The target is the minor tail protein of Bclasvirinae, or possibly one domain of it.

Target sequence: MTQPTTVQWGVRQEVPIIPEGEMPEQIPAPAPINYEGMTEEQVAEAEAQQAIDYAAWNAVMATWYQDVLALIAEHDEWWQYTVATFPDEATAREQLALTREANRDNAFVRSVDLVTAPVITWTVVE

Starting nanobody (VHH), numbered sequentially along the chain: DVQLVESGGGLVQPGGSLRLSCAYSGSNISFNTTDWYRQAPGKERELVAGIKKENGAEADSTNYADSVKGRFTISRDSAKNTVYLQMNSLKPEDTAVYYCNASPSISNYKAEYWGQGTQVTVSS

Predicted complex (target, then binder):
């Protein structure tokens, strides 16, 4: 048998898979308001306080997000490839452009590449 | 700091329309998923609509609560870092505080940020 004469075309993305237990700890988000038994004044106070709590939470989450980015940058071994395959080169190139655009600002996709692999065929031995 | 700012709430008669905006600000964060929730006094907070970037797709994927399907439309303007909720054919039961919730994740990683809320009141 000669080598395969055709290839399959794909778009490969490099994404991090963070092991269980390695994700930096975060506090829970502020709970939704429980309105039971509240007067109109108490509702207004609770809603004003929730806005303050969400602003503080967002600041904590922004720090946590930067910590996660620093962490995945230190662990090349966590970055894994995934490949989507397509019928032909033209389709793969269109999908490459779409995937690059969708992930332009996504720190959790490190690379997006056009790739090929031989089509696998089986030969009878017995 | 990261801020999600809702706007566009207000008082409207039944059958009216409003467009809510969730504008993002903050350095070095790109948001992949944005959801609108709402909560009325005496009710639990509920998901209303969501929009998510799909790898390899020309358009975002969207989902809606059954109670708003056909009346509400969620959309994204990436150039303005803003997600919109167009609300048509408004009913008194749509009265609530509406919150946007956004996540920068595309993979199995989850993070979320909350806006401060905007009041929508539908009454005659």
């Amino acid at each position: 048998m000669t080598q395969p004469t055709t290839v399959q075309w794909g778009v490969r993305q490099e994404v991090p898979i963070i092991p269980e237990g390695e994700m930096p700890e975060q506090i829970p988000a502020p709970a939704p308001i429980n309105y039971e038994g509240m007067t109109e004044e108490q509702v207004a106070e609770a809603e004003a306080q929730q806005a303050i709590d969400y602003a503080a939470w967002n600041a904590v989450m922004a720090t946590w997000y930067q910590d996660v980015l620093a962490l995945i940058a230190e662990h090349d071994e966590w970055w894994q490839y995934t490949v989507a395959t397509f019928p032909d080169e033209a389709t793969a190139r269109e999908q490459l452009a779409l995937t690059r655009e969708a992930n332009r600002d996504n720190a959790f996709v490190r690379s997006v590449d056009l790739v090929t692999a031989p089509v696998i065929t089986w030969t009878v031995v017995e | 700091d990261v801020q999600l700012v809702e706007s566009g709430g207000g008082l409207v008669q039944p059958g009216g329309s409003l467009r809510l905006s969730c504008a993002y600000s903050g350095s070095n964060i790109s948001f992949n998923t944005t959801d609108w929730y709402r909560q009325a006094p005496g009710k639990e907070r509920e998901l209303v609509a969501g929009i998510k970037k799909e790898n390899g797709a020309e358009a975002d994927s969207t989902n809606y609560a059954d109670s708003v399907k056909g009346r509400f439309t969620i959309s994204r303007d990436s150039a303005k870092n803003t997600v919109y909720l167009q609300m048509n054919s408004l009913k008194p039961e749509d009265t609530a505080v509406y919150y946007c919730n956004a996540s920068p994740s595309i993979s199995n990683y989850k993070a979320e940020y909350w806006g401060q809320g905007t009041q929508v009141t539908v009454s005659s």

All structures and outcomes here are computed, so any change in binding is a prediction rather than a measurement.

## Trial 1: Tyr109Asp

The CDR3 mutation Tyr109Asp is predicted to bind far worse than the parent, which is the starting design. The tyrosine rests against Met23 and Trp64 of the target, whereas the aspartate variant has no reliable pose. A short, charged side chain is probably a poor partner for these nonpolar groups.

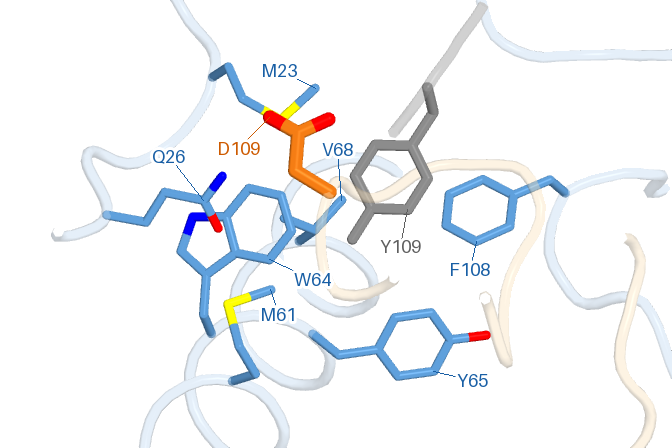
Tyr109Asp overlaid on the parent's pose near target Met23 and Trp64, with the old side chain gray, the new one orange and target residues blue. Throughout, dashed lines are the polar contacts of just the one model drawn; the description keeps to bonds found in a majority of the models.

## Trial 2: Tyr113Met

Tyr113Met, also in CDR3, underperforms by a wide margin in silico. The parent's tyrosine lies against target Asn58, Met61 and Ala62 and hydrogen-bonds to the Met61 backbone. Methionine is hydrophobic but has neither a ring nor a hydroxyl, which may be why the model cannot place the variant with confidence.

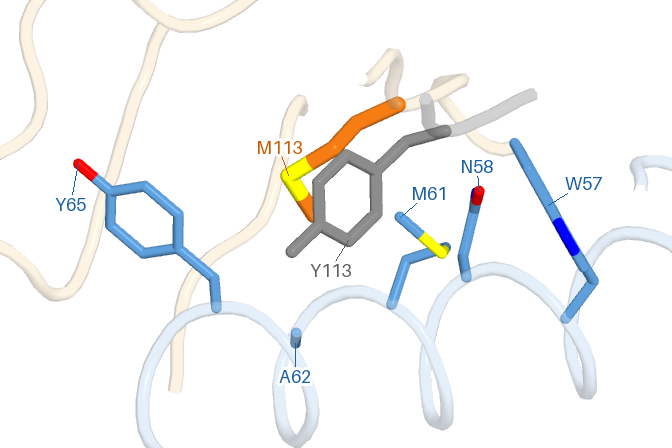
Tyr113Met beside target Asn58, Met61 and Ala62.

## Trial 3: Ala111Thr

Ala111Thr is predicted to bind more weakly. This CDR3 alanine touches target Trp64, and threonine keeps that contact while also reaching Met61. The added contact brings no benefit, perhaps because threonine carries a hydroxyl into nonpolar surroundings.

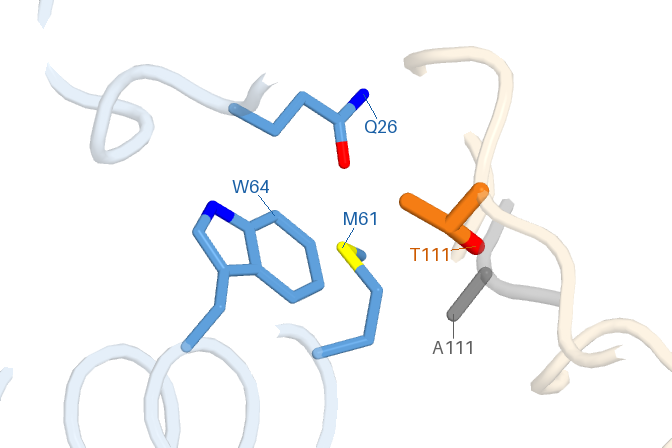
Ala111Thr with target Gln26, Met61 and Trp64.

## Trial 4: Tyr109Leu

Tyr109Leu is predicted to be strongly deleterious. No dependable pose emerges to show whether leucine could take over the tyrosine's packing against target Met23 and Trp64. Since leucine is nonpolar, hydrophobicity alone appears insufficient, and the shape of the side chain probably matters too.

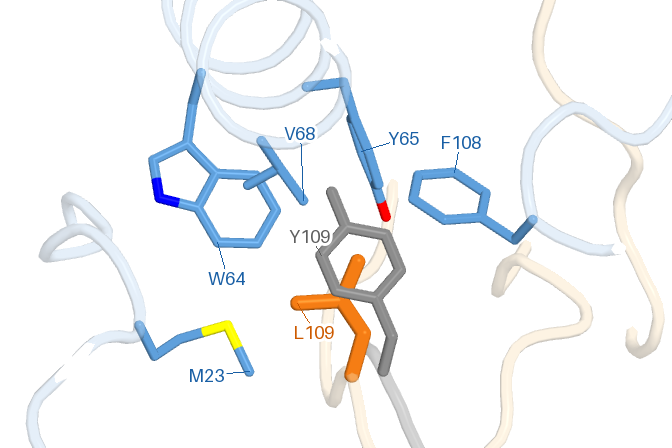
Tyr109Leu near target Met23, Trp64 and Tyr65.

## Trial 5: Tyr113Asp

With Tyr113Asp, the nanobody is predicted to bind much more weakly, and its position on the target becomes uncertain. Aspartate is too short to cover the helical surface from target Asn58 to Ala62 as tyrosine does. At ordinary pH it also cannot donate a hydrogen bond to a backbone carbonyl.

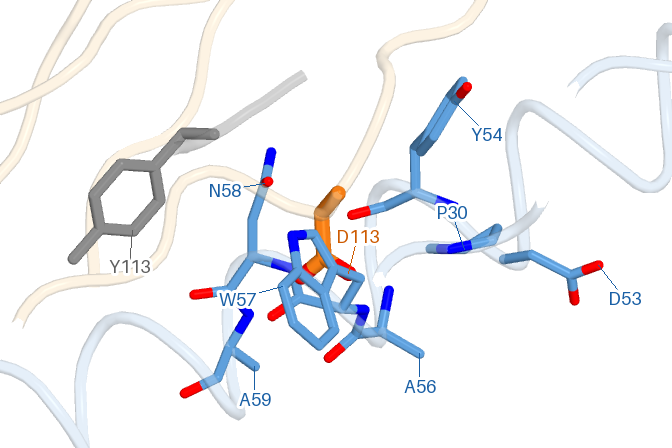
Tyr113Asp superposed on the parent's pose, with target Tyr54, Trp57 and Asn58.

## Trial 6: Tyr113Gln

Tyr113Gln also underperforms severely in silico and yields no trustworthy pose. Glutamine could in principle donate a hydrogen bond to the backbone of target Met61, but it offers little flat surface for packing. Hydrogen-bonding capacity by itself therefore seems unable to replace the tyrosine.

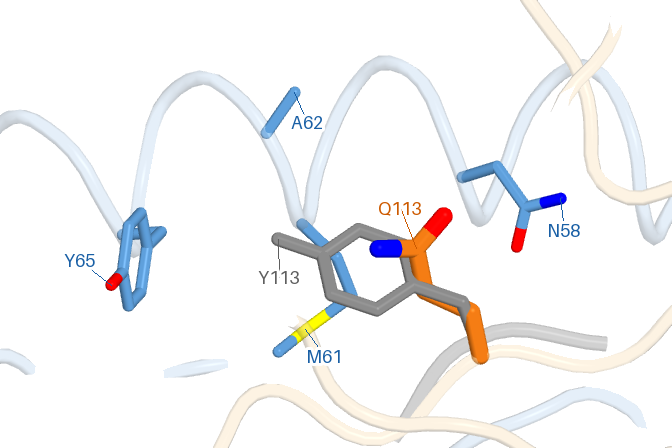
Tyr113Gln placed on the parent's pose next to target Asn58, Met61 and Ala62.

## Trial 7: Tyr109Gly

The model predicts that Tyr109Gly binds far worse, and it settles on no clear arrangement of the complex. Glycine removes the side chain that meets target Met23 and Trp64 and makes the loop more flexible. Both effects could contribute.

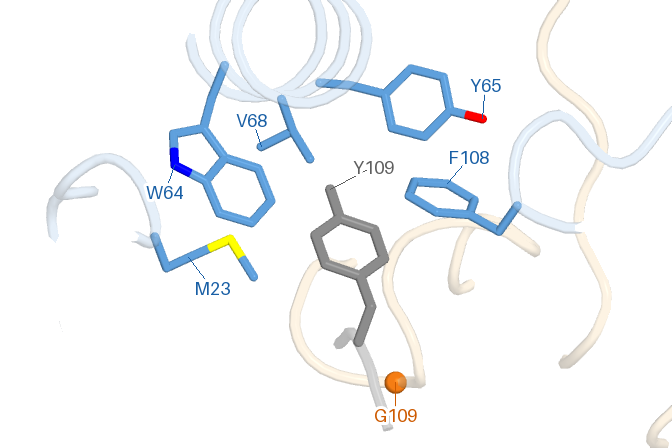
Tyr109Gly overlaid on the parent's pose, with target Met23, Trp64 and Val68.

## Trial 8: Tyr113His

Tyr113His is predicted to be highly deleterious, again without a reliable pose. Histidine retains an aromatic ring, but one that is smaller and more polar, with less reach. Taken together, the substitutions here suggest that the patch around target Met61 favors tyrosine's combination of a broad ring and a terminal hydroxyl.

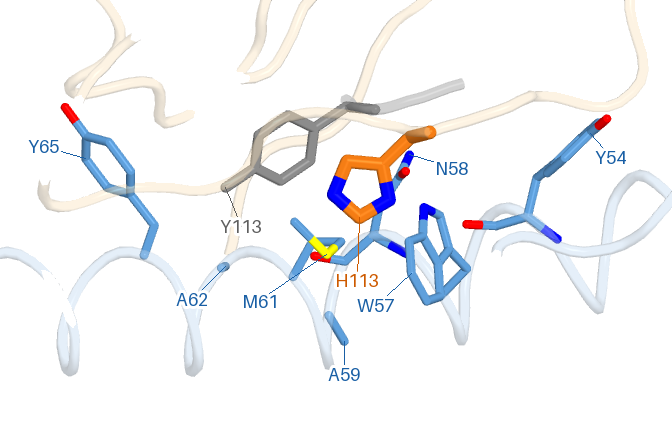
Tyr113His set on the parent's pose beside target Asn58, Met61, Ala62 and Tyr65.

## Trial 9: Tyr109Lys

Much weaker binding is predicted for Tyr109Lys, whose placement on the target is unresolved. Lysine has a long aliphatic stem, but it is flexible and ends in a charge. Neither sign of charge appears to suit the surface of target Met23 and Trp64 that the tyrosine covers.

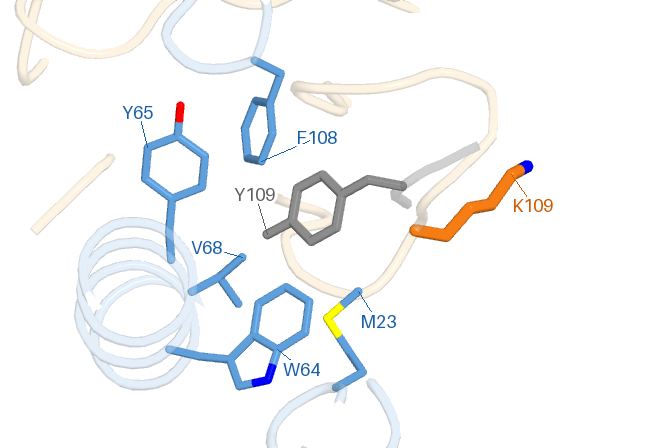
Tyr109Lys superposed on the parent's pose near target Met23, Trp64 and Phe108.

## Trial 10: Ile106Pro

Ile106Pro, in CDR3, is predicted to bind far worse. The isoleucine makes no consistent contact with the target in this parent, and the variant has no dependable pose, so contacts do not explain the result. Proline restricts the backbone and might distort the loop that carries the binder's Tyr109 and Tyr113.

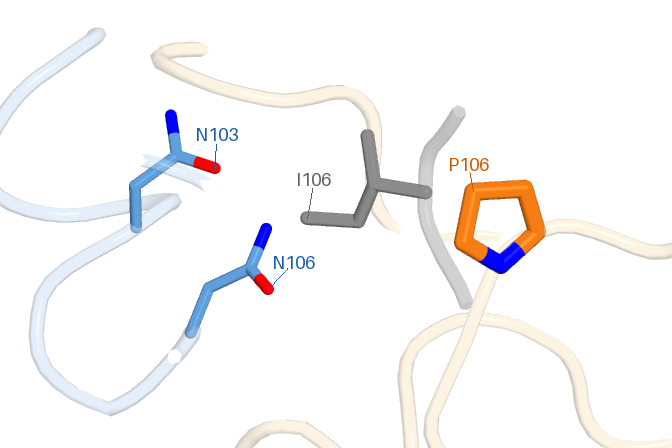
Binder mutation Ile106Pro overlaid on the parent's pose, with target Asn103 and Asn106.

## Trial 11: Ile106Phe

Ile106Phe underperforms in silico, though less severely than the proline variant. Its pose is also uncertain, and there is no steady isoleucine contact whose loss would account for the outcome. Isoleucine may support a loop shape that neither replacement preserves. The starting design remains the parent.

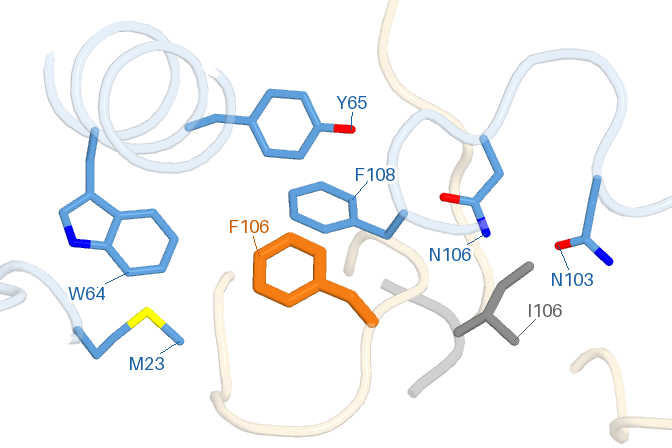
Ile106Phe with target Met23, Trp64, Tyr65 and Phe108.

## Trial 12: Gly56Tyr

The CDR2 mutation Gly56Tyr is predicted to bind more tightly and is carried forward. Glycine offers only a backbone hydrogen bond to target Gln95. Tyrosine instead packs against target Val11, Ala84, Phe86 and Thr99 and hydrogen-bonds to Gln13.

The ring apparently covers a largely nonpolar patch where strands meet a helix, which glycine leaves unused. This seems to outweigh the loss of both the Gln95 bond and a hydrogen bond elsewhere, between binder Arg45 and target Gln50.

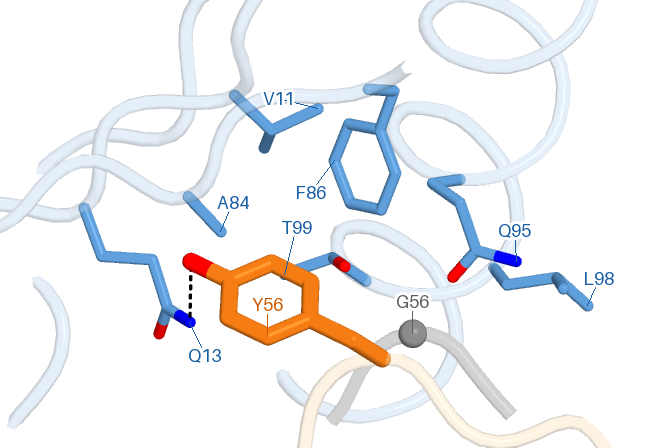
Gly56Tyr among target Val11, Gln13, Ala84, Phe86 and Thr99.

## Trial 13: Asn55Tyr

Introduced into the new parent, Asn55Tyr is predicted to be strongly deleterious. The asparagine only grazes target Gln13 and Asn103, while tyrosine packs on Gln13 and Thr99 and forms a backbone hydrogen bond to Thr99. Elsewhere, binder Arg45 and Tyr99 regain contact with target Gln50, and binder Lys53 hydrogen-bonds to the backbone of target Ala102.

However, binder Tyr56 loses target Val11, and binder Ser30 loses target Asp105. The adjacent tyrosines may crowd the same patch, although the contacts do not fully explain so large an effect.

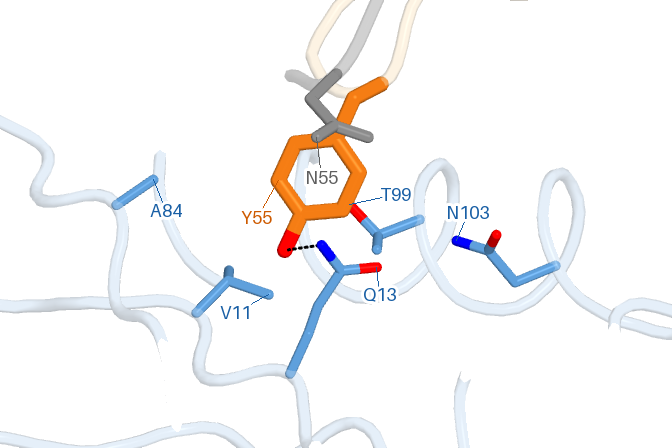
Asn55Tyr with target Val11, Gln13, Thr99 and Asn103.

## Trial 14: Ala111Leu

Ala111Leu is predicted to bind worse than the parent. Leucine extends the alanine's contact with target Trp64 to include Met61 and Tyr65. Its nonpolar chemistry matches these neighbors, so the difficulty is more plausibly steric: it may be too long to fit without displacing the loop.

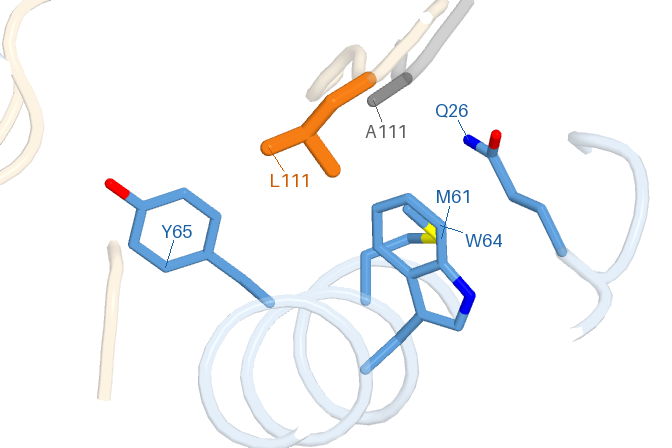
Ala111Leu against target Met61, Trp64 and Tyr65.

## Trial 15: Pro104Asn

Pro104Asn, in CDR3, outperforms the parent in silico and is retained alongside Tyr56. The proline's packing against target Tyr65 gives way to a hydrogen bond between the new asparagine and target Asn106. In addition, binder Ser107 hydrogen-bonds to the backbone of target Ile18, and binder Ala111 now meets Tyr65.

These changes along the loop suggest that removing proline lets CDR3 settle differently. The benefit could come from that adjustment, from the new side-chain bond, or from both.

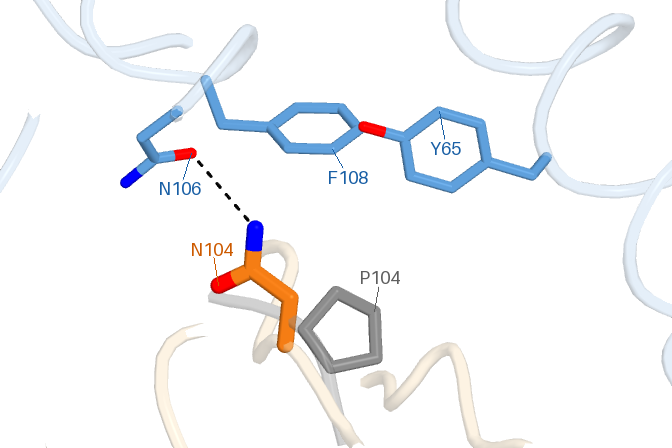
Pro104Asn with target Tyr65, Asn106 and Phe108.

## Trial 16: Tyr109Pro

Tyr109Pro is predicted to bind more weakly than the updated parent. Proline keeps the contacts with target Met23 and Trp64 and adds Phe108. Binder Ser107 also gains target Phe108, and binder Gln116 touches target Ala51. Against this, binder Ile106 loses Phe108, and Ser107 loses its bond to the backbone of target Ile18.

A compact ring can thus reach the same partners, but apparently without tyrosine's coverage or the same loop geometry. The penalty is milder than for earlier substitutions here, although the different parent prevents crediting proline for that.

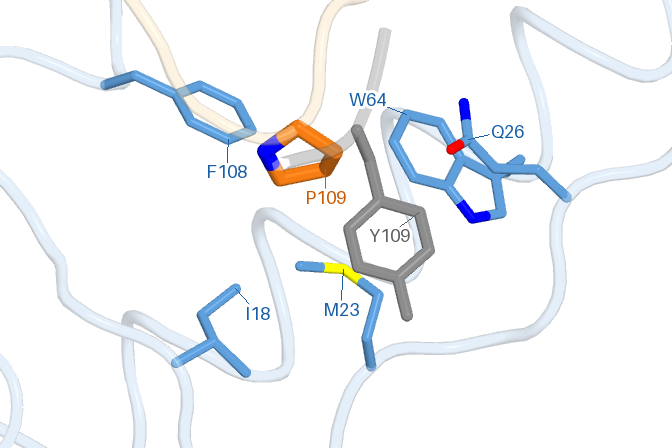
Tyr109Pro near target Ile18, Met23, Trp64 and Phe108.

## Trial 17: Ala111Val

Ala111Val is predicted to be beneficial and is kept. In this parent the alanine touches target Tyr65, whereas valine packs against Met61, Trp64, Tyr65 and Phe108. Valine resembles threonine in shape but lacks the hydroxyl, and it is shorter than leucine, so it plausibly fills this nonpolar site without crowding it. Because those two were tested before Pro104Asn, the adjusted loop may also contribute.

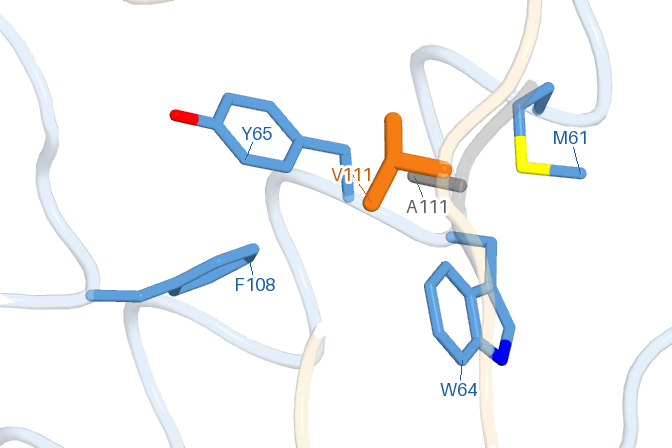
Ala111Val among target Met61, Trp64, Tyr65 and Phe108.

## What the target favors

The best design is Gly56Tyr+Pro104Asn+Ala111Val. It is predicted to bind far better than the starting nanobody, and its interface is modelled with confidence.

Final sequence: DVQLVESGGGLVQPGGSLRLSCAYSGSNISFNTTDWYRQAPGKERELVAGIKKENYAEADSTNYADSVKGRFTISRDSAKNTVYLQMNSLKPEDTAVYYCNASNSISNYKVEYWGQGTQVTVSS

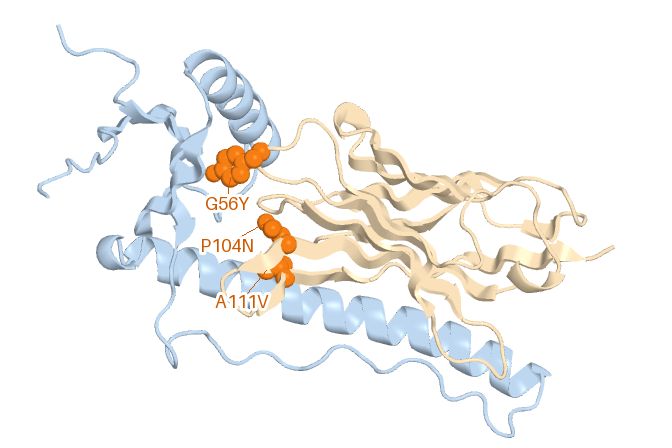
The final complex, with the target pale blue, the binder pale orange and the side chains that differ from the start shown as orange spheres.

The predictions favor a CDR3 fitted closely to the target helix bearing Met61, Trp64 and Tyr65. Tyrosine is preferred at binder position 109, against target Met23 and Trp64, and at 113, against target Asn58, Met61 and Ala62. Between them, position 111 suits a small, branched, nonpolar side chain, at least when position 104 is an asparagine bonded to target Asn106. Isoleucine is favored at binder position 106, which in the final model packs against target Pro16, Ile18, Met23, Ile72 and Phe108.

In CDR2, the predictions favor tyrosine at 56, covering target Val11, Ala84 and Phe86 and bonding to Gln13, beside a small polar Asn55 that bonds to target Asn103. Framework residues Gln39, Pro41, Arg45, Tyr99 and Trp114 extend the interface over target Pro32 to Tyr35 and the helix from Gln50 to Asn58. CDR1 meets target Tyr65 and Asp105. These framework and CDR1 positions are not varied, so their preferences remain unknown.

The predictions argue against replacing either Tyr109 or Tyr113 of the binder, and against proline or phenylalanine at 106, threonine or leucine at 111, and a second tyrosine at 55. Several of these mutations add contacts yet underperform in silico, which suggests that a side chain's fit matters more than how many target residues it touches.